Scientist: Which surface does this nanobody cover on its target, an HNH nuclease domain-containing protein?

The target sequence is MAKSRRAKACDISQAVKAKVWERDQHRCIFCGSAVNVMPNAHVVPASDGGMGIEENIITACTRLAENDCHFRFDNGTKEERAAMYAQARAHLKQFYPNLENIEVRYKKYRF

The starting nanobody sequence is QVQLQESGGGLVQPGGSLRLSCAASGSPLSRYITGWYRQPPGKQREWVATIFPNGGTAYADSVKGRFAISRDNAKNTVYLQMNDLKPEDTAVYYCNASRGRRSSWGQGTQVTVSS

Co-folded model of the target and the binder:
């Protein structure tokens, strides 16, 4: 079944994963784990149109890891998600100082 | 499992400072996402600050620049240094430590900022 333009824009290419992996030094940006981590967490979720671009993707530990940070980032309490979102934004700003001006959500029509 | 005990609350004048402590036993806080939360009178509990296992920190906008969260791993304690306190900072302050799907809360410490 062919993917929609939105779904393709929200997918994370291998090139983006490689950049994110090296940017994040192969570790979860929340807990620092070097094991059971993947460079595949959307800061703005794919369900909200968050694109698979390096300015929207971070490395987080998986459900096999002690802290389960990716799951908590997506599904934790409102308060925990707010704290983790703030940390994710601060992390990304180190690499993209103009982050506030970067559109990370898929737009079906450009103007 | 981790047990948490807050301390350091009290009555302070506007502009004053307090340092809250969250001492833990049973497990090292360096493995936990640890945060401070507060419940103002008649309001819902709100997030204040968080320290992550890797040492990263995050703050609510209302306290940014005035509060600082830190961790002393040797004492297994997380601190909240509160400066330039305002009446709206009056609340019961709670410590929370979470790992995976488990979390623990302390019993709270009262902070009152009043002339």
């Amino acid at each position: 079944m062919a993917k929609s333009r939105r779904a393709k824009a929200c997918d994370i290419s291998q090139a983006v994963k490689a950049k994110v992996w090296e940017r994040d030094q192969h570790r979860c940006i929340f807990c620092g784990s070097a094991v059971n981590v993947m460079p595949n967490a959307h800061v703005v979720p794919a369900s909200d149109g968050g694109m698979g671009i390096e300015e929207n993707i971070i490395t987080a530990c998986t459900r096999l890891a002690e802290n389960d940070c990716h799951f908590r980032f997506d599904n934790g309490t409102k308060e925990e998600r707010a704290a983790m979102y703030a940390q994710a934004r601060a992390h990304l700003k180190q690499f993209y100082p103009n982050l506030e001006n970067i559109e990370v959500r898929y737009k079906k029509y450009r103007f | 499992q981790v047990q948490l005990q807050e301390s350091g609350g009290g009555l302070v004048q506007p502009g004053g400072s307090l340092r809250l402590s969250c001492a833990a036993s049973g497990s090292p806080l360096s493995r936990y996402i640890t945060g401070w939360y507060r419940q103002p009178p008649g309001k819902q509990r709100e997030w204040v600050a968080t320290i992550f296992p890797n040492g990263g920190t995050a703050y609510a906008d209302s306290v940014k620049g005035r509060f600082a969260i830190s961790r002393d791993n040797a004492k297994n304690t997380v601190y909240l240094q509160m400066n330039d306190l305002k009446p709206e900072d009056t609340a019961v302050y709670y410590c929370n430590a979470s790992r995976g799907r488990r979390s623990s809360w302390g019993q709270g410490t009262q902070v009152t900022v009043s002339s």

Colleague: It covers two loops and the neighboring helices. Numbering each chain sequentially, without an antibody scheme, the nanobody's CDR2 lies against target Ile29 to Cys31 and a helix carrying Ala83, Met84 and Gln87. CDR1 and CDR3 face a charged stretch from target Glu66 to Arg72. All structures and binding changes here are computed by a model, not measured. We compare each mutant with the parent, meaning the best design so far.

Scientist: How would you describe the impact of Ser98His, in CDR3, on binding?

Colleague: Negative, the model predicts. The binder's serine hydrogen-bonds to target Arg72 and Glu80, while histidine merely rests against Glu80. Binder Arg31, Ile33 and Asn54 also lose contacts, suggesting that the ring is too bulky for this polar spot.

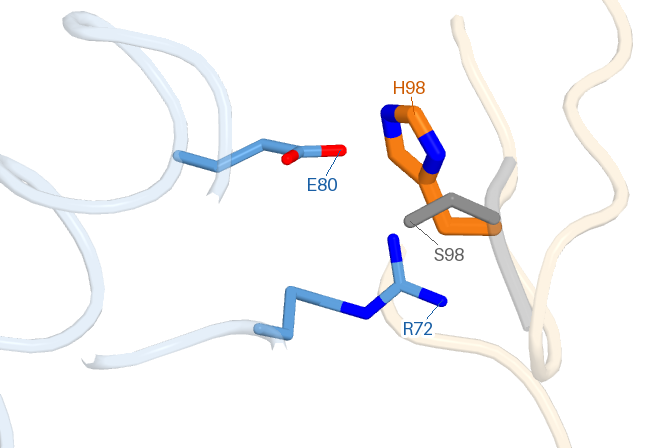
Ser98His is shown beside target Arg72 and Glu80, with the old side chain gray, the new one orange and target residues blue. Throughout, dashed lines are the polar contacts of just the one model drawn; the discussion ignores those that don't recur across predictions.

Scientist: Would the binder bind better or worse after Arg99Gly, next door?

Colleague: Worse, by prediction. The arginine lies along target Glu66 and forms a salt bridge with it. Glycine has no side chain for either job and only grazes Asn67 and Arg72. Binder Arg31 also loses its backbone hydrogen bond to target Asn67.

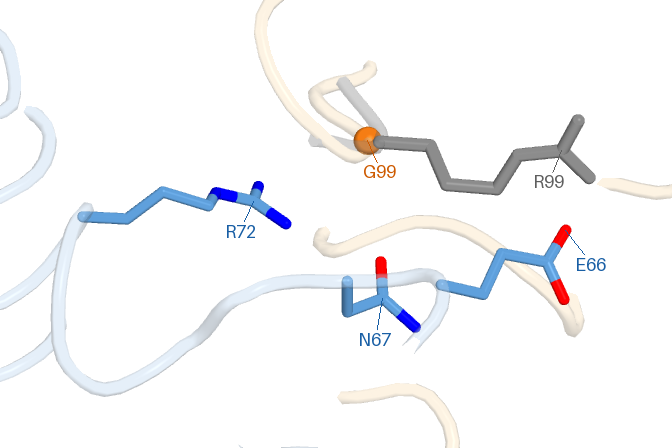
Arg99Gly is shown with target Glu66, Asn67 and Arg72.

Scientist: Is the Arg31Gly mutant, in CDR1, better, worse or the same as the parent?

Colleague: About the same in the model, so the parent stays. The backbone hydrogen bond to target Asn67 survives, although this arginine's salt bridge to Glu66 goes, as does binder Arg101's to target Asp68. Perhaps Arg99 already satisfies Glu66.

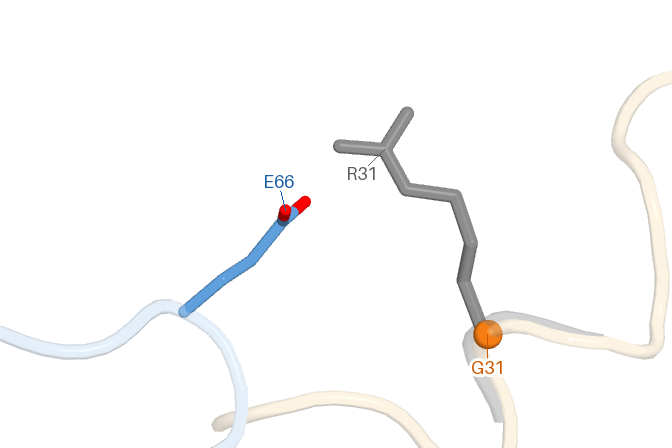
Arg31Gly is shown with target Glu66.

Scientist: What impact does Phe52Tyr have in CDR2?

Colleague: A negative one, most likely, according to the prediction. The phenylalanine nestles among target Phe30, Ala83, Met84 and Gln87, a largely nonpolar patch. The mutant cannot be placed reliably, so its contacts are unknown, but the added hydroxyl may lack room or a partner.

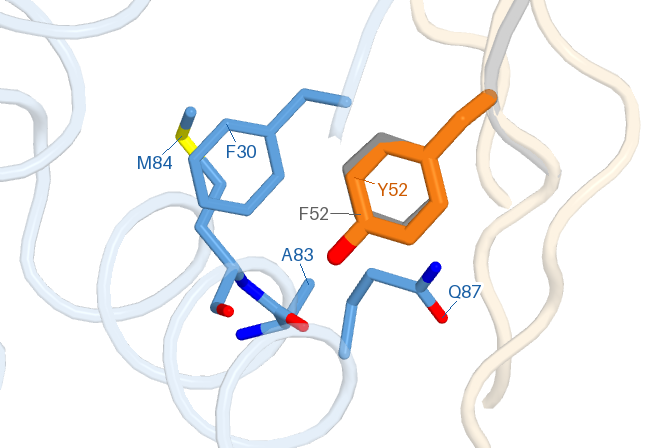
Phe52Tyr is laid onto the parent's pose, with target Phe30, Ala83, Met84 and Gln87.

Scientist: Would binding be better or worse after Ser98Asp?

Colleague: It is predicted to be far worse, with no dependable binding pose. Aspartate might seem a good partner for target Arg72, but the serine also bonds to Glu80, which would probably repel a carboxylate.

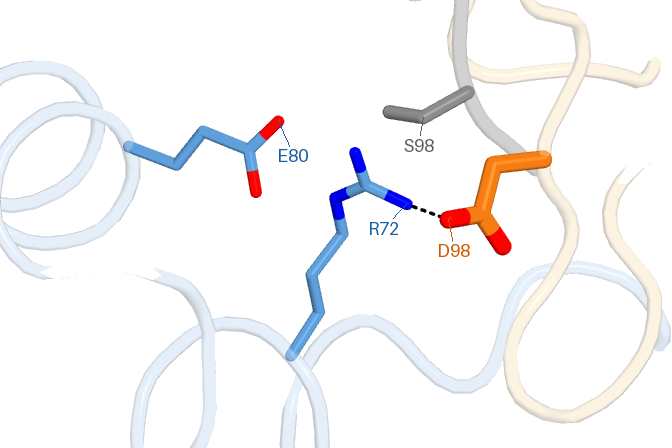
Ser98Asp is shown with target Arg72 and Glu80.

Scientist: How does Ser98Gly compare with the parent?

Colleague: It is expected to bind worse. The backbone still bonds to target Arg72, but the side-chain bonds to Arg72 and Glu80 vanish. Since glycine cannot crowd anything, the hydroxyl itself appears useful.

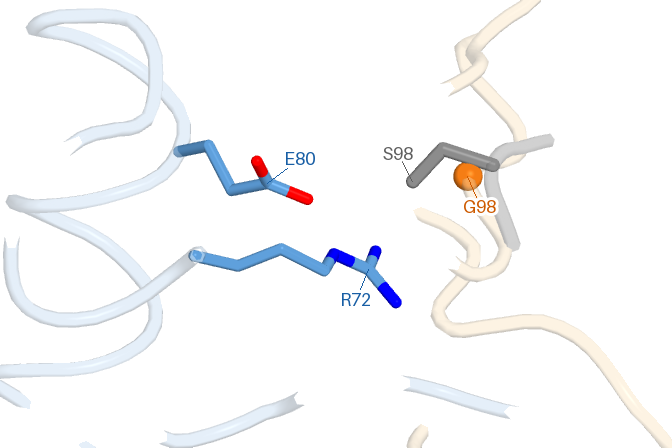
Ser98Gly is shown with target Arg72 and Glu80.

Scientist: How would you describe the impact of Ile33Tyr, in CDR1?

Colleague: Positive, the model predicts, and this mutant becomes the parent. Isoleucine contacts only target Arg72, whereas tyrosine also reaches Asn67, Cys69 and Met84, and binder Gly100 gains a backbone hydrogen bond to Asn67. The broad ring seems to fill space between loop and helix. That apparently outweighs losing binder Ser98's bond to Glu80 and Thr50's packing against Ala83.

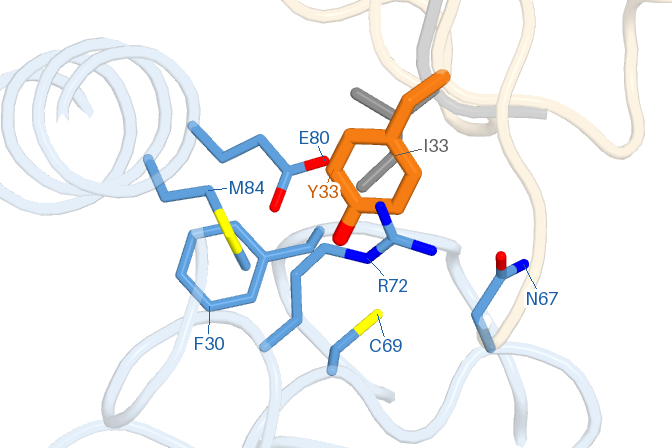
Ile33Tyr is shown with target Phe30, Asn67, Cys69, Arg72, Glu80 and Met84.

Scientist: Would it bind better or worse after Gly100Leu, in CDR3?

Colleague: Worse, going by the model. Glycine's backbone bonds to target Asn67 and Arg72. Leucine gives up those bonds to lean on Glu66 and Asn67, and binder Arg31, Phe52 and Asn54 lose contacts too. A side chain may prevent the loop's close approach.

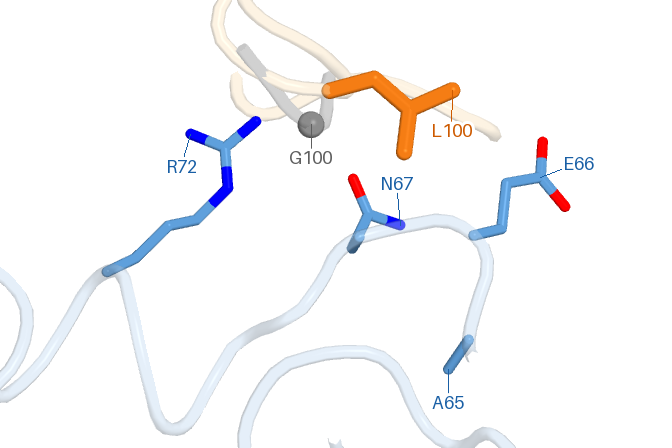
Gly100Leu is shown with target Ala65, Glu66, Asn67 and Arg72.

Scientist: Is Gly100Glu better, worse or the same?

Colleague: Far worse in the prediction, and the complex has no trustworthy arrangement. Glutamate could obstruct the same backbone bonds while also bringing negative charge near target Glu66.

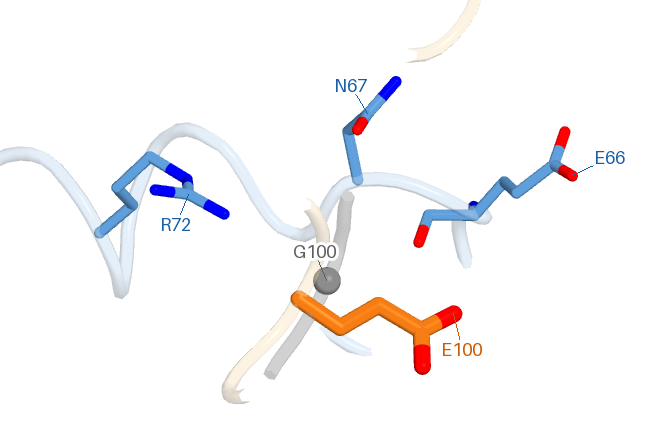
Gly100Glu is shown with target Glu66, Asn67 and Arg72.

Scientist: What is the impact of Pro53Ala, in CDR2?

Colleague: Strongly negative, as computed, and the binder's placement becomes uncertain. Proline sits against target Cys31, a modest contact that hardly explains so large a loss. Its rigid ring may hold neighboring Phe52 and Asn54 in position.

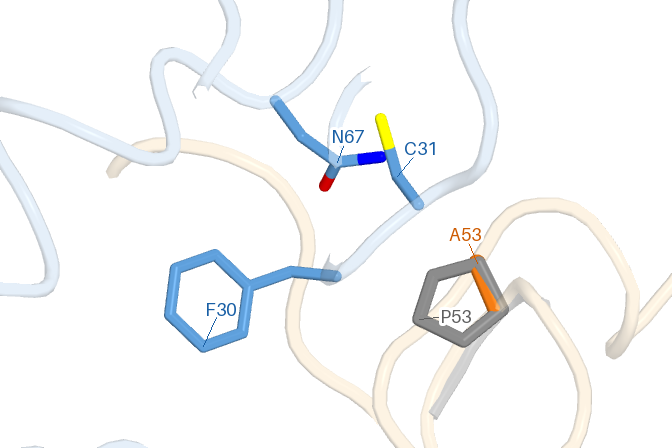
Pro53Ala is laid onto the parent's pose, with target Phe30, Cys31 and Asn67.

Scientist: Would binding be better or worse after Phe52Trp?

Colleague: Much worse, the model suggests, again without a reliable pose. Tryptophan is larger than the phenylalanine seated between target Phe30 and the helix. Together with the tyrosine result, this points to a snug site that resists enlarged rings.

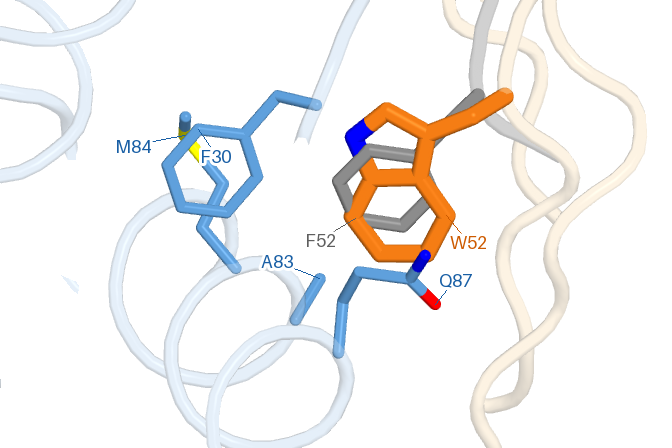
Phe52Trp is shown with target Phe30, Ala83, Met84 and Gln87.

Scientist: How does Arg31His compare with the parent?

Colleague: Predicted binding is about the same, and arginine stays. Like glycine, histidine loses the salt bridge to target Glu66 but keeps the backbone bond to Asn67. The side chain here seems to contribute little.

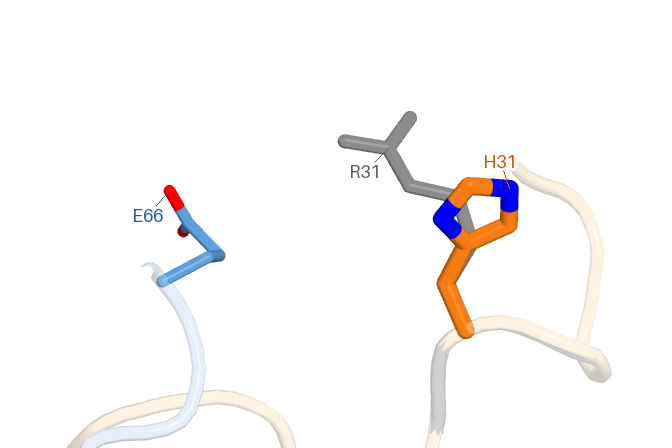
Arg31His is shown with target Glu66.

Scientist: How would you describe the impact of Tyr32Ser, in CDR1?

Colleague: Positive in the model, so it joins Ile33Tyr in the parent. Neither the tyrosine nor the serine touches the target consistently, so contacts do not explain the gain. A smaller residue might let CDR1 settle differently, but that is conjecture.

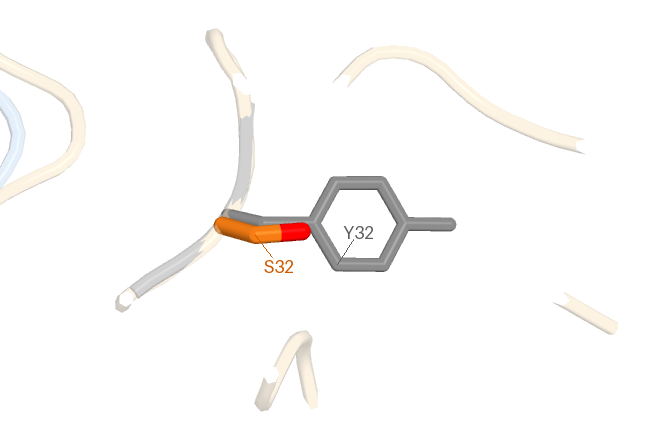
Tyr32Ser is shown, with no target residue close enough to draw.

Scientist: Would it bind better or worse after Thr50Lys, in CDR2?

Colleague: Worse, it is predicted. Threonine only brushes target Ala83, and lysine makes fuller contact, so contact alone cannot account for this. Lysine gains no salt bridge, and confining its charge beside a nonpolar residue may be costly.

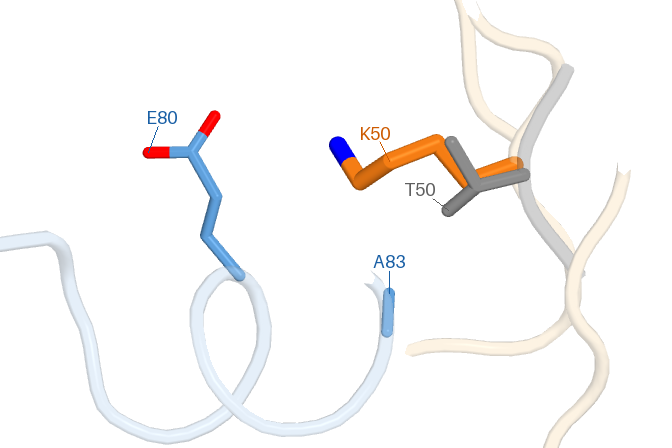
Thr50Lys is shown with target Glu80 and Ala83.

Scientist: Is Asn54Phe, in the same loop, better, worse or the same?

Colleague: Worse, as modelled. Asparagine hydrogen-bonds to the target backbone at Ile29 and Phe30 and rests against Phe30 and Cys31. Phenylalanine keeps the backbone-to-backbone bond with Phe30 and touches Arg27, Cys31 and Gly32, but its ring cannot supply the amide's hydrogen bonds.

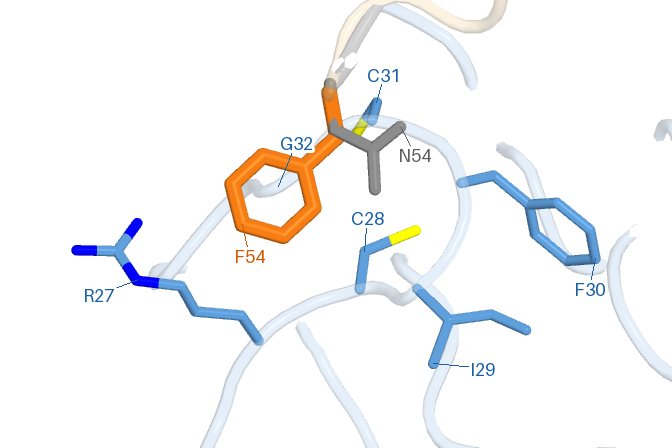
Asn54Phe is shown with target Arg27, Cys28, Ile29, Phe30, Cys31 and Gly32.

Scientist: What impact does Gly56Ala have, also in CDR2?

Colleague: A positive one, by prediction, and it enters the parent alongside Ile33Tyr and Tyr32Ser. Glycine scarcely reaches target Gln87, while alanine's methyl group sits against it. It probably closes a small gap and may also steady the loop.

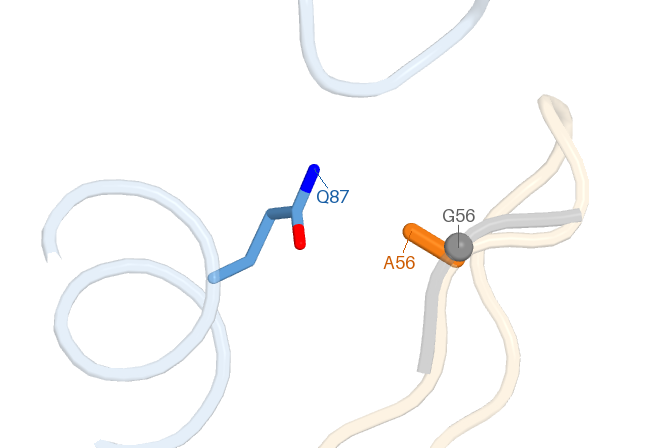
Gly56Ala is shown with target Gln87.

Scientist: Would binding be better or worse after Asn54Asp?

Colleague: Far worse is the prediction, with no pose to rely on. Aspartate has nearly asparagine's shape but replaces a hydrogen-bond donor with a negatively charged oxygen. That would likely suit the backbone carbonyls of target Ile29 and Phe30 poorly.

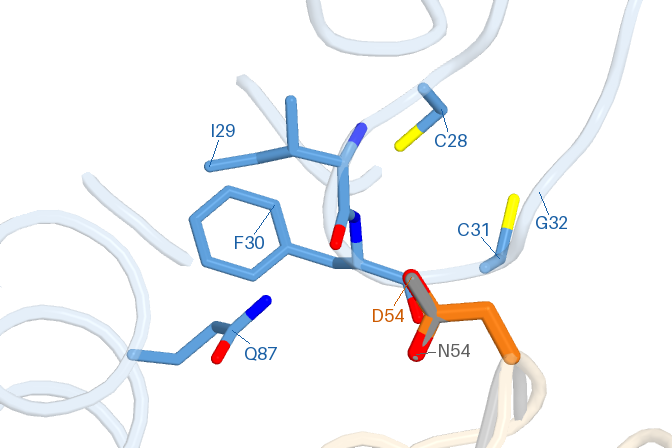
Asn54Asp is laid onto the parent's pose, with target Cys28, Ile29, Phe30, Cys31, Gly32 and Gln87.

Scientist: Is Asn54Val better, worse or the same as the parent?

Colleague: It is computed to be worse. Valine keeps the backbone-to-backbone bond with target Phe30 and contacts Phe30, Cys31 and Gly32, but the side-chain hydrogen bonds disappear. So does binder Arg101's salt bridge to target Asp68. Every replacement tried here lacks the amide, which suggests that it matters more than size.

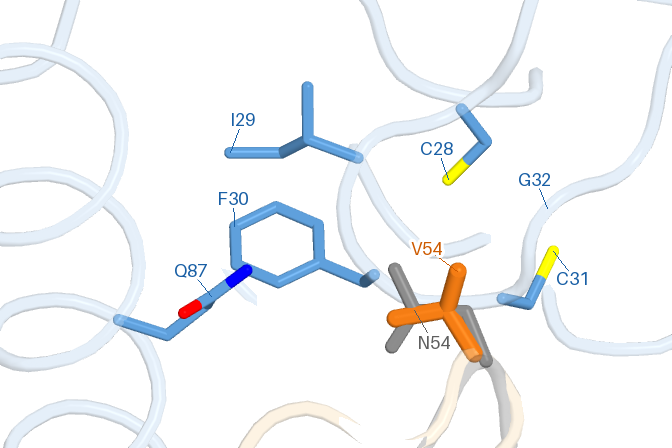
Asn54Val is shown with target Cys28, Ile29, Phe30, Cys31, Gly32 and Gln87.

Scientist: Which design comes out best overall?

Colleague: The one carrying Tyr32Ser, Ile33Tyr and Gly56Ala. It has a confidently modelled interface and is predicted to bind far better than the starting nanobody.

Its sequence is QVQLQESGGGLVQPGGSLRLSCAASGSPLSRSYTGWYRQPPGKQREWVATIFPNGATAYADSVKGRFAISRDNAKNTVYLQMNDLKPEDTAVYYCNASRGRRSSWGQGTQVTVSS

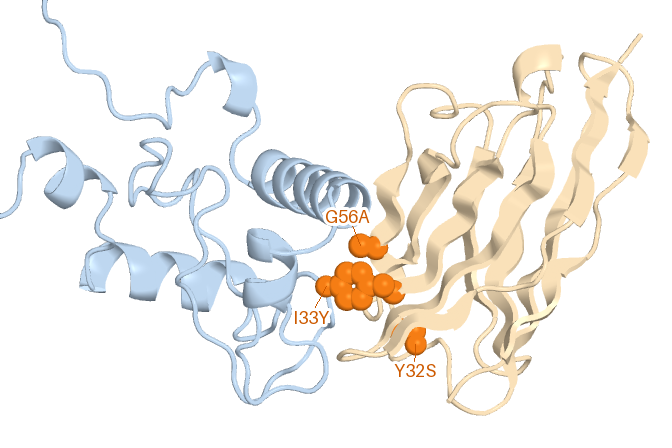
The final complex is shown with the target pale blue, the binder pale orange and the side chains that differ from the start as orange spheres.

Scientist: So what does this target want from a binder?

Colleague: Around target Phe30 and the adjacent helix, the predictions favor a close fit: binder Phe52 in the nonpolar patch, rigid Pro53 against Cys31, Asn54's amide on the target backbone and a small methyl group at 56 against Gln87. In CDR1 they favor tyrosine at 33, spanning target Asn67 to Met84, and serine over tyrosine at 32, while position 31 is tolerant.

Along the charged stretch, they favor Ser98's hydroxyl for target Arg72, Arg99's positive charge for Glu66 and Gly100 for close backbone bonding. Binder Arg101's salt bridge to Asp68 and the framework contacts of Tyr37 and Trp47 with Glu79 are also present, though no replacement tests them directly.

The predictions argue against larger rings at 52, lysine at 50, loss of proline at 53 and bulk at 98 or 100. They strongly disfavor acidic side chains at 54, 98 and 100, where the target presents backbone carbonyls or carboxylates of its own.